The target is a transcriptional regulator of the XRE family from Cyanophyceae, or possibly one domain of it.

Target sequence: MNSGNIYCRLAVLMAEKDPKLSQHKLAADTGLGITTINRLFNNKFNRVDLNTVKTLCQYFGCQIGDLFVLR

Starting antibody Fv, numbered sequentially along each chain: VH: QVQLQESGPGLVKPSETLSLTCTVSGGSISSGRHFWGWIRQPPGKGLEWIGSIFGRGYTEYNPSLKSRVTISVDTSKNQFSLKMNSMTAADTAVYYCARDYRRRGGRLRRSGRRSFGYWGQGTLVTVSS VL: QSALTQPPSVSGAPGQRVAISCTGSSAHVGNSNVVHWYQQLPRTAPKLLIYGNDERPSGVPDRFSGSQSGTSASLVITGLQPEDEADYFCQSYEGIDHAVVFGTGTKVTVL

Predicted structure:
């Protein structure tokens, strides 16, 4: 649940796309599980599926380095 | 609407730490959906971004200043703060706090990211013995 | 040595068109890196004028327009008015380092 030195910027990307975008709407729009989205949003993960990364980057129109950064 | 006001000392001695606070009214930092930034401008010169904080704790800093800058949020007071260590005469500037601007809705791409649409009036900080 | 270079000054008579360039590298302009523009009237805080290369916030007159091509962005003021005399700054967000960079600034003088 500790992401170590990797920070997920999902909350930033959601706010930049639409400040009213909820985690539930993101789950509905992407087909990803709400628990998966919640863990990424709160940085309470230690692994992530490649499909999840691809799906989120496609949804936000961004690169992997926009979604994840080293801290 | 959202209003920002800087507060803190106008005079800082060399080698000491600057501490500034930005008080936010007409909106809430606790929403966690905006970047709150510090930008400075030496007299007669251009703008320099110092850093920003998103929500309660995600920070991004100007790489040239990162080693001596800390930005934090106090949600109970609806404030965010700048600490800058090891001040020198070159740090004399007007210091602004600001919040990002985002058009609601629409695009699949993030066309408006990290623009600053709401600014405080600025506070002059002079570094002098 | 700023990553975003602007001309130091431009001038025009009332009613004329002026353009301000903002030139950087591909790390700062282009490749999904958008440019924002600020107007700073004397002794005041900057005001967001253009965001996302070409969008105007509410309340900004349509005589202000922005564009981006290659590693350069441009702010155009048509129908120049005396109140447009100000400093203008471009700004980008470099996504790899997540750093905000302001341009060197341009003073617009109305003759």
């Amino acid at each position: 649940m500790n992401s170590g030195n990797i920070y997920c910027r999902l909350a930033v990307l959601m706010a930049e796309k639409d400040p009213k975008l909820s985690q539930h709407k993101l789950a509905a729009d992407t087909g990803l599980g709400i628990t998966t989205i919640n863990r990424l949003f709160n940085n309470k993960f230690n692994r992530v599926d490649l499909n999840t990364v691809k799906t989120l980057c496609q949804y936000f129109g961004c690169q992997i380095g926009d979604l994840f950064v080293l801290r | 609407q959202v209003q920002l006001q800087e507060s803190g000392p106008g005079l800082v001695k060399p080698s000491e730490t600057l501490s500034l606070t930005c008080t936010v009214s007409g909106g809430s930092i606790s929403s966690g959906r905006h970047f709150w930034g510090w930008i400075r401008q030496p007299p007669g010169k251009g703008l320099e971004w110092i850093g920003s904080i998103f929500g309660r704790g995600y920070t991004e800093y100007n790489p040239s200043l990162k080693s001596r800058v800390t930005i934090s949020v106090d949600t109970s007071k609806n404030q965010f703060s700048l600490k800058m260590n090891s001040m020198t005469a070159a740090d004399t500037a007007v210091y602004y706090c600001a919040r990002d601007y985002r058009r609601r809705g629409g695009r699949l791409r993030r066309s408006g990211r990290r623009s600053f649409g709401y600014w405080g009036q600025g506070t002059l900080v002079t570094v002098s013995s | 040595q700023s990553a975003l270079t602007q001309p130091p000054s431009v001038s025009g008579a009332p009613g004329q068109r002026v353009a301000i360039s903002c030139t950087g590298s591909s790390a700062h302009v282009g490749n999904s890196n958008v440019v924002h523009w600020y107007q700073q009237l004397p002794r005041t805080a900057p005001k967001l004028l253009i965001y996302g290369n070409d969008e105007r916030p509410s309340g900004v007159p349509d005589r202000f327009s922005g564009s981006q091509s290659g590693t350069s962005a441009s702010l155009v003021i048509t129908g120049l008015q005396p109140e447009d005399e100000a400093d203008y700054f471009c700004q980008s967000y470099e996504g790899i380092d997540h750093a905000v960079v302001f341009g060197t600034g341009t003073k617009v003088t109305v003759l």

Every structure here is computed, and every gain, loss or lack of change is an estimate rather than a measurement.

The first trial makes heavy-chain R102→L and R104→S, both in CDR-H3. R102 lies against A15 and E16 in a target helix, while R104 has no lasting contact. The modelled interaction gets stronger, and this variant becomes the current lead. L102 only grazes target A15, and S104 stays free, so the new contacts do not explain the gain. Shedding positive charge from an arginine-rich loop may help.

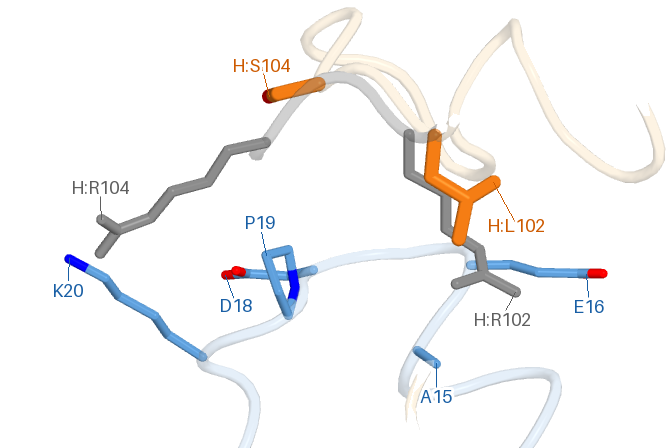
Heavy-chain R102→L and R104→S near target A15, E16, D18, P19 and K20, with old side chains gray, new ones orange and target residues blue. Only one of the repeated predictions is pictured each time, with dashes for its possible hydrogen bonds; some don't hold up in repeat predictions, and the text doesn't count them.

Next come heavy-chain Y58→L and L108→I. In CDR-H2, Y58 rests on target Y7, R9, V12 and V69 and hydrogen-bonds to R9. L108, in CDR-H3, brushes target K17, Y59, F60 and G61. The variant is far less likely to bind, by the model, and cannot be placed reliably on the target. Leucine lacks tyrosine's broad ring and hydroxyl, which makes position 58 the likelier cause.

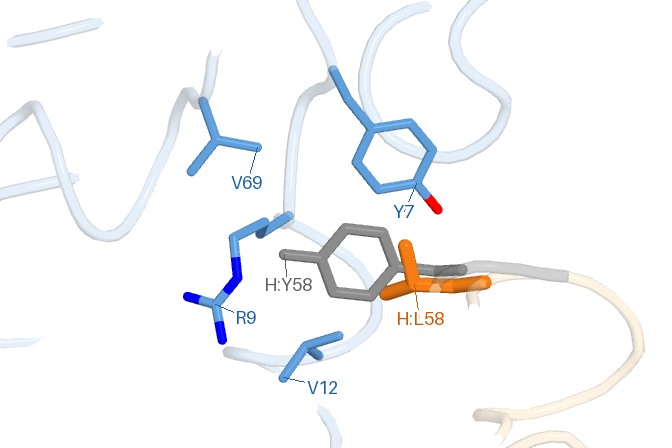
Heavy-chain Y58→L with target Y7, R9, V12 and V69.

The third trial pairs heavy-chain L108→F, at that lightly touching position, with R114→H, which replaces a CDR-H3 arginine close to the like-charged target R9. It ranks lower than the current lead. F108 just reaches target K17, and H114 makes faint contact with R9. The larger ring apparently finds no pocket, and any relief from charge repulsion brings no net benefit.

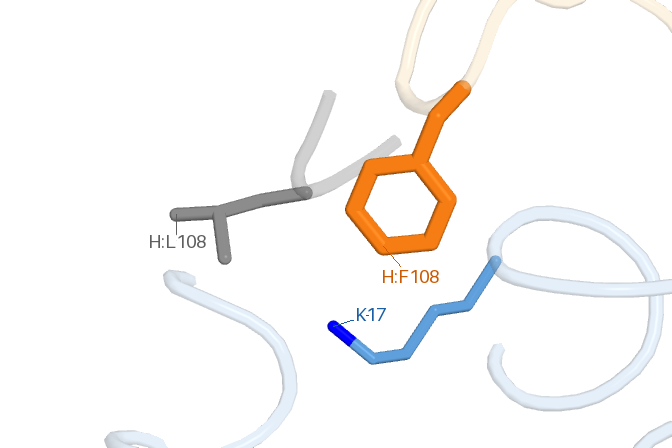
Heavy-chain L108→F beside target K17, with the old binder overlaid on the new pose.

Heavy-chain L102→I and R113→P alter a leucine that grazes target A15 and a CDR-H3 arginine lying against target E16. Together they are predicted to destabilize the complex. I102 settles on target P19, P113 still meets E16, and heavy-chain R114 gains a salt bridge to E16. These contacts look reasonable, so the cost may lie in loop shape, since proline and the β-branched isoleucine both restrict the backbone.

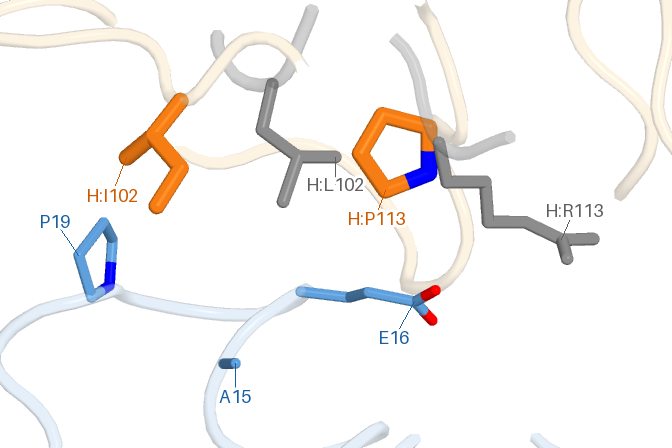
Heavy-chain L102→I and R113→P with target A15, E16 and P19.

In the fifth trial, heavy-chain L102→D puts a charge on the residue beside target A15, and R109→L removes a CDR-H3 arginine that forms a salt bridge with target D66. The modelled interaction gets much weaker. D102 hardly reaches target P19, L109 lies on target E16, and heavy-chain R114 again pairs with E16. An aspartate may be unwelcome near the acidic E16 and D18 of the target, though the lost D66 bridge could contribute.

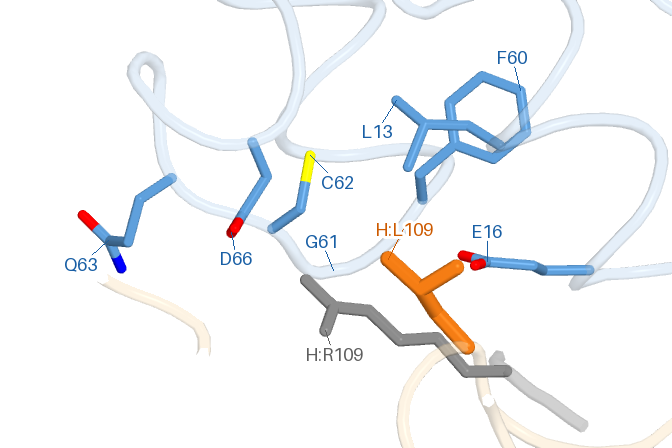
Heavy-chain R109→L with target L13, E16, F60, G61, C62, Q63 and D66.

Heavy-chain F54→I and Y58→L change the two aromatic residues of CDR-H2. F54 covers A11, V12 and A15 on the target helix, and Y58 spans target Y7, R9, V12 and V69. The variant ranks far lower, with no trustworthy binding geometry. Both replacements are hydrophobic, which suggests that hydrophobicity alone is not enough. A flat ring can probably cover small helix side chains better than a branched aliphatic group can.

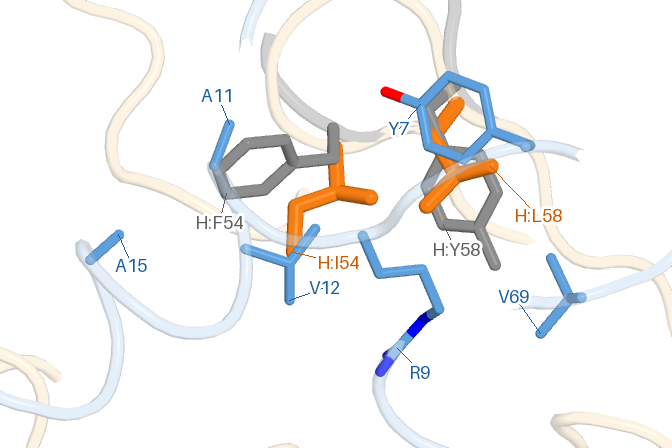
Heavy-chain F54→I and Y58→L, overlaid on the earlier pose, with target Y7, R9, A11, V12, A15 and V69.

The seventh trial introduces two acids, heavy-chain L108→D and R109→E, in place of the loose contact around target K17 and the salt bridge to target D66. It is predicted to destabilize the complex severely. D108 has no stable partner, E109 skims target E16 and K17, and the antibody shifts. Heavy-chain L102 now meets target V12 and E16, and heavy-chain R103 meets target P19. However, the hydrogen bonds from heavy-chain R33 to the P19 backbone and from light-chain Y93 to target R9 disappear. Repulsion from the target's E16 and D66 is a plausible cause.

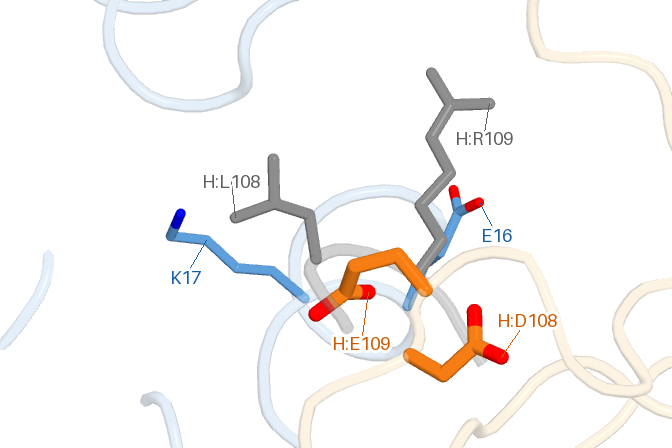
Heavy-chain L108→D and R109→E near target E16 and K17, with the old binder overlaid on the new pose.

Heavy-chain F54→I and R109→E are then combined, removing the ring over target A11, V12 and A15 and reversing the charge that faces target D66. By the model, this antibody is much less likely to bind. Its position on the target is too uncertain for contacts to be read. Poorer coverage of the helix or charge repulsion could each be responsible.

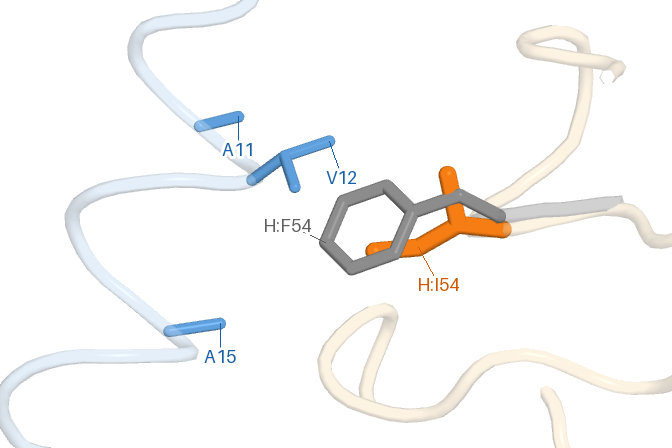
Heavy-chain F54→I, overlaid on the earlier pose, with target A11, V12 and A15.

The ninth trial makes heavy-chain L108→P and R109→S, again replacing the light contact near target K17 and the bridge to target D66. The ranking is essentially unchanged, and the current lead stays. P108 makes no persistent contact, while S109 rests against K17. The D66 salt bridge therefore looks dispensable, perhaps because an exposed ion pair gains little over contact with water. This suggests that the earlier losses involving position 109 came from the particular replacement or its companion mutation.

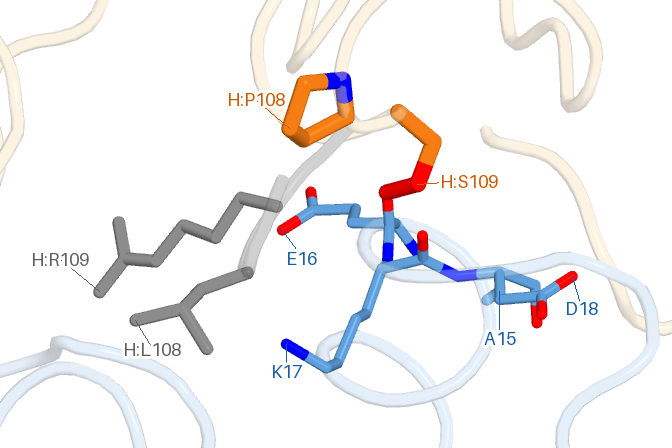
Heavy-chain L108→P and R109→S near target A15, E16, K17 and D18, with the old binder overlaid on the new pose.

Heavy-chain R33→E and R110→K follow. R33, in CDR-H1, lies on target P19 and hydrogen-bonds to its backbone. R110, in CDR-H3, contacts target E16, K17 and P19, hydrogen-bonds to the A15 backbone, and forms a main-chain hydrogen bond with E16. The modelled interaction becomes far weaker. The antibody moves, E33 loses hold of the target, and K110 only brushes E16 and K17. Glutamate cannot donate a hydrogen bond to a backbone carbonyl, and lysine keeps arginine's charge without its flat, multi-donor tip, so both mutations may contribute.

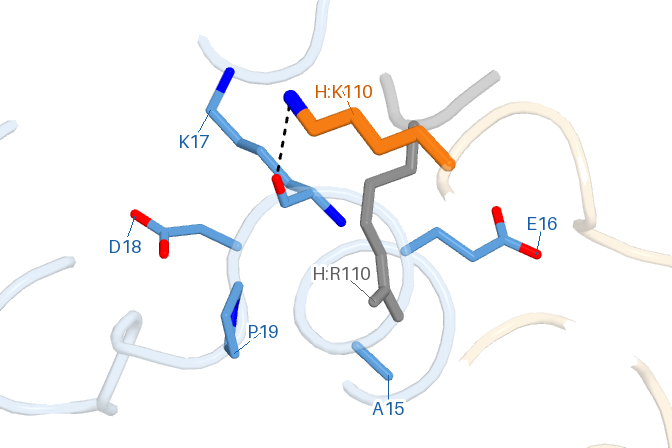
Heavy-chain R110→K with target A15, E16, K17, D18 and P19.

In the eleventh trial, heavy-chain F54→G strips away the side chain covering target A11, V12 and A15, while R109→K keeps a positive charge at the position paired with target D66. A large destabilization is predicted, and no dependable pose emerges. Since position 109 has already tolerated serine, the missing phenylalanine is the likelier explanation.

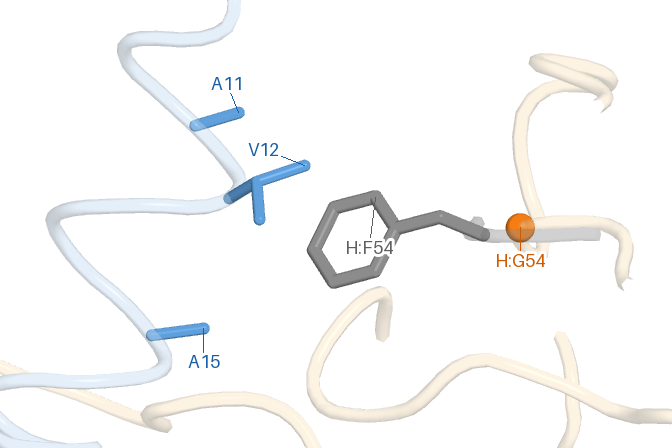
Heavy-chain F54→G, overlaid on the earlier pose, with target A11, V12 and A15.

Heavy-chain Y58→I and R110→G replace the tyrosine bonded to target R9 and the arginine lying along target A15, E16, K17 and P19. This pair ranks far below the current lead, and the model finds no convincing arrangement for the complex. Isoleucine cannot supply the tyrosine's hydrogen bond, and glycine gives up side-chain packing while loosening the loop. Either loss might be enough.

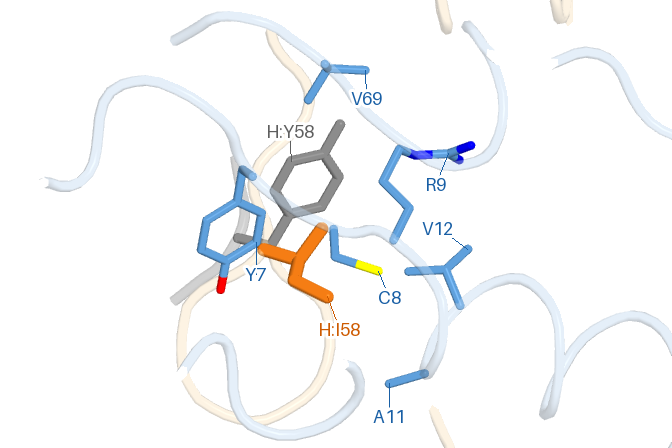
Heavy-chain Y58→I with target Y7, C8, R9, A11, V12 and V69.

The thirteenth trial makes heavy-chain R107→Y and L108→V, at neighboring CDR-H3 positions that both touch target K17 lightly. The result is less likely to bind, by the model. Y107 finds no regular partner, although V108 sits against target E16 and K17. The contacts do not account well for the decline, and closer packing at position 108 is evidently no guarantee of a gain.

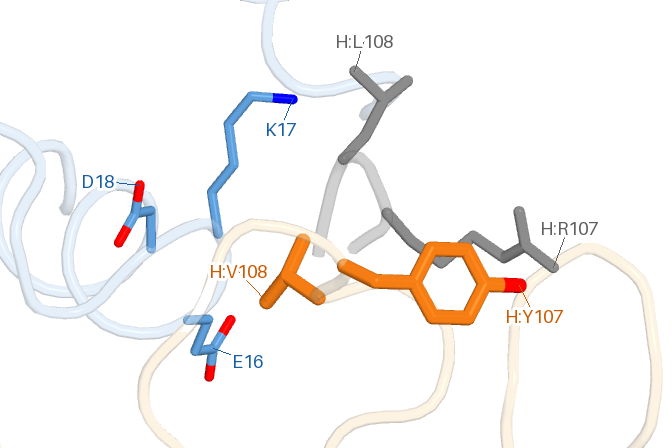
Heavy-chain R107→Y and L108→V near target E16, K17 and D18, with the old binder overlaid on the new pose.

Heavy-chain R33→Y changes the residue bonded to the backbone of target P19, and Y58→I changes the ring over target Y7, R9, V12 and V69. The modelled interaction weakens sharply, leaving the placement of the antibody unresolved. Every variant that loses Y58 has fared this way, whatever its second mutation. That points to the tyrosine as an anchor and leaves the effect of Y33 unknown.

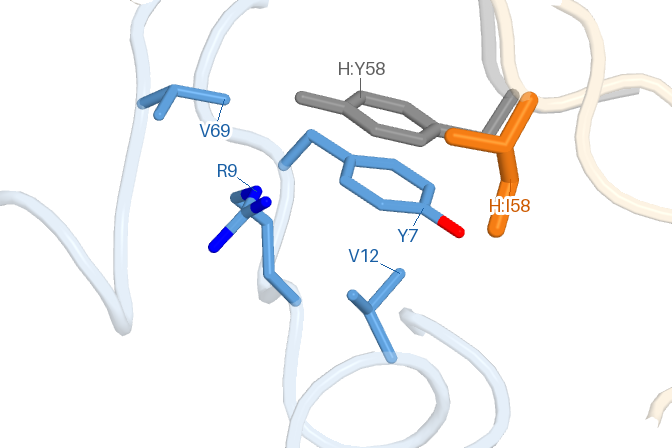
Heavy-chain Y58→I, overlaid on the earlier pose, with target Y7, R9, V12 and V69.

The fifteenth trial combines heavy-chain G57→D, at a CDR-H2 position with no sustained target contact, and R109→S, which removes the bridge to target D66. It is predicted to stabilize the complex and becomes the current lead. D57 just reaches target R71, and S109 brushes target K17 and F60. Elsewhere, heavy-chain L102 now lies firmly on target A15 and E16, and heavy-chain S104 on target D18. An acid near R71 may add some attraction, and the small serine may let CDR-H3 settle closer. S109 was neutral alongside P108, but neither of the present mutations has been tried alone.

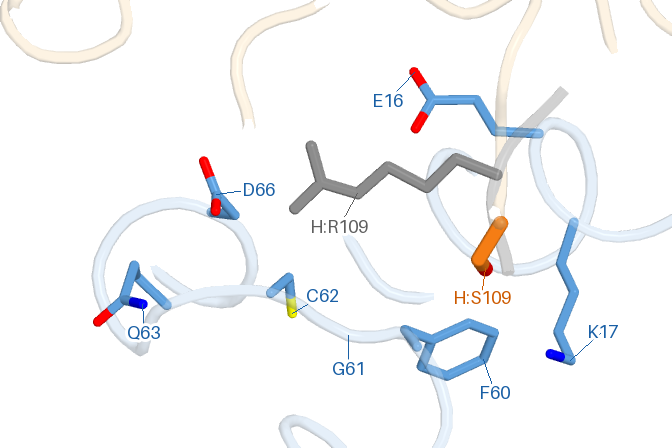
Heavy-chain R109→S with target E16, K17, F60, G61, C62, Q63 and D66.

Heavy-chain R114→K and light-chain Y93→F both act near target R9. R114 places a like charge beside it, and Y93, in CDR-L3, now touches it only faintly. The modelled interaction holds about level, so the mutations are not kept. K114 preserves the close positive charge, and F93 makes no lasting contact. The light-chain hydroxyl seems to matter little in this design.

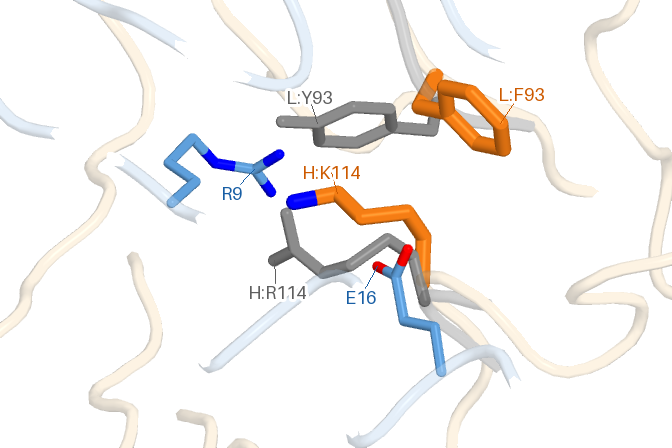
Heavy-chain R114→K and light-chain Y93→F with target R9 and E16.

The best design overall comes from the fifteenth trial and carries heavy-chain G57→D, R102→L, R104→S and R109→S. It ranks far higher than the starting antibody, and its interface is predicted with confidence.

Final sequence: VH: QVQLQESGPGLVKPSETLSLTCTVSGGSISSGRHFWGWIRQPPGKGLEWIGSIFGRDYTEYNPSLKSRVTISVDTSKNQFSLKMNSMTAADTAVYYCARDYLRSGGRLSRSGRRSFGYWGQGTLVTVSS VL: QSALTQPPSVSGAPGQRVAISCTGSSAHVGNSNVVHWYQQLPRTAPKLLIYGNDERPSGVPDRFSGSQSGTSASLVITGLQPEDEADYFCQSYEGIDHAVVFGTGTKVTVL

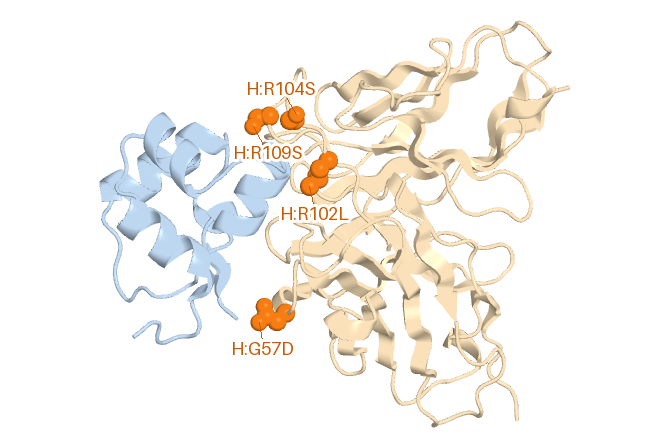
The whole final complex, with the target pale blue, the antibody pale orange and the side chains that differ from the start as orange spheres.

Against this target, the predictions favor aromatic residues over the patch formed by its Y7, R9, A11, V12 and A15. Heavy-chain F54 and Y58 appear to be the anchors, with Y58 also hydrogen-bonding to target R9. Around them, heavy-chain F35 contacts target V12, heavy-chain E60 forms a salt bridge with R9, and light-chain H98 rests on target V69, although these positions were never varied.

The predictions also favor keeping arginine where it makes specific contacts. In the final model, heavy-chain R110 lies against target L13, E16, K17 and F60, forms a salt bridge with E16, and hydrogen-bonds to the backbone of F60 and G61. Heavy-chain R33 bonds to the backbone of target L21, and heavy-chain R113 lies on E16. Other CDR-H3 arginines can give way to uncharged residues: leucine at 102 against target A15 and E16, and serine at 104 and 109. Aspartate suits heavy-chain position 57, near target R71.

The changes to avoid, by these predictions, are aliphatic residues or glycine in place of the CDR-H2 rings, acids at heavy-chain 33, 102, 108 or 109, and replacement of heavy-chain R110. Because the mutations were made in pairs, these preferences are inferences, best supported at heavy-chain 54 and 58, where losses recur with different partners.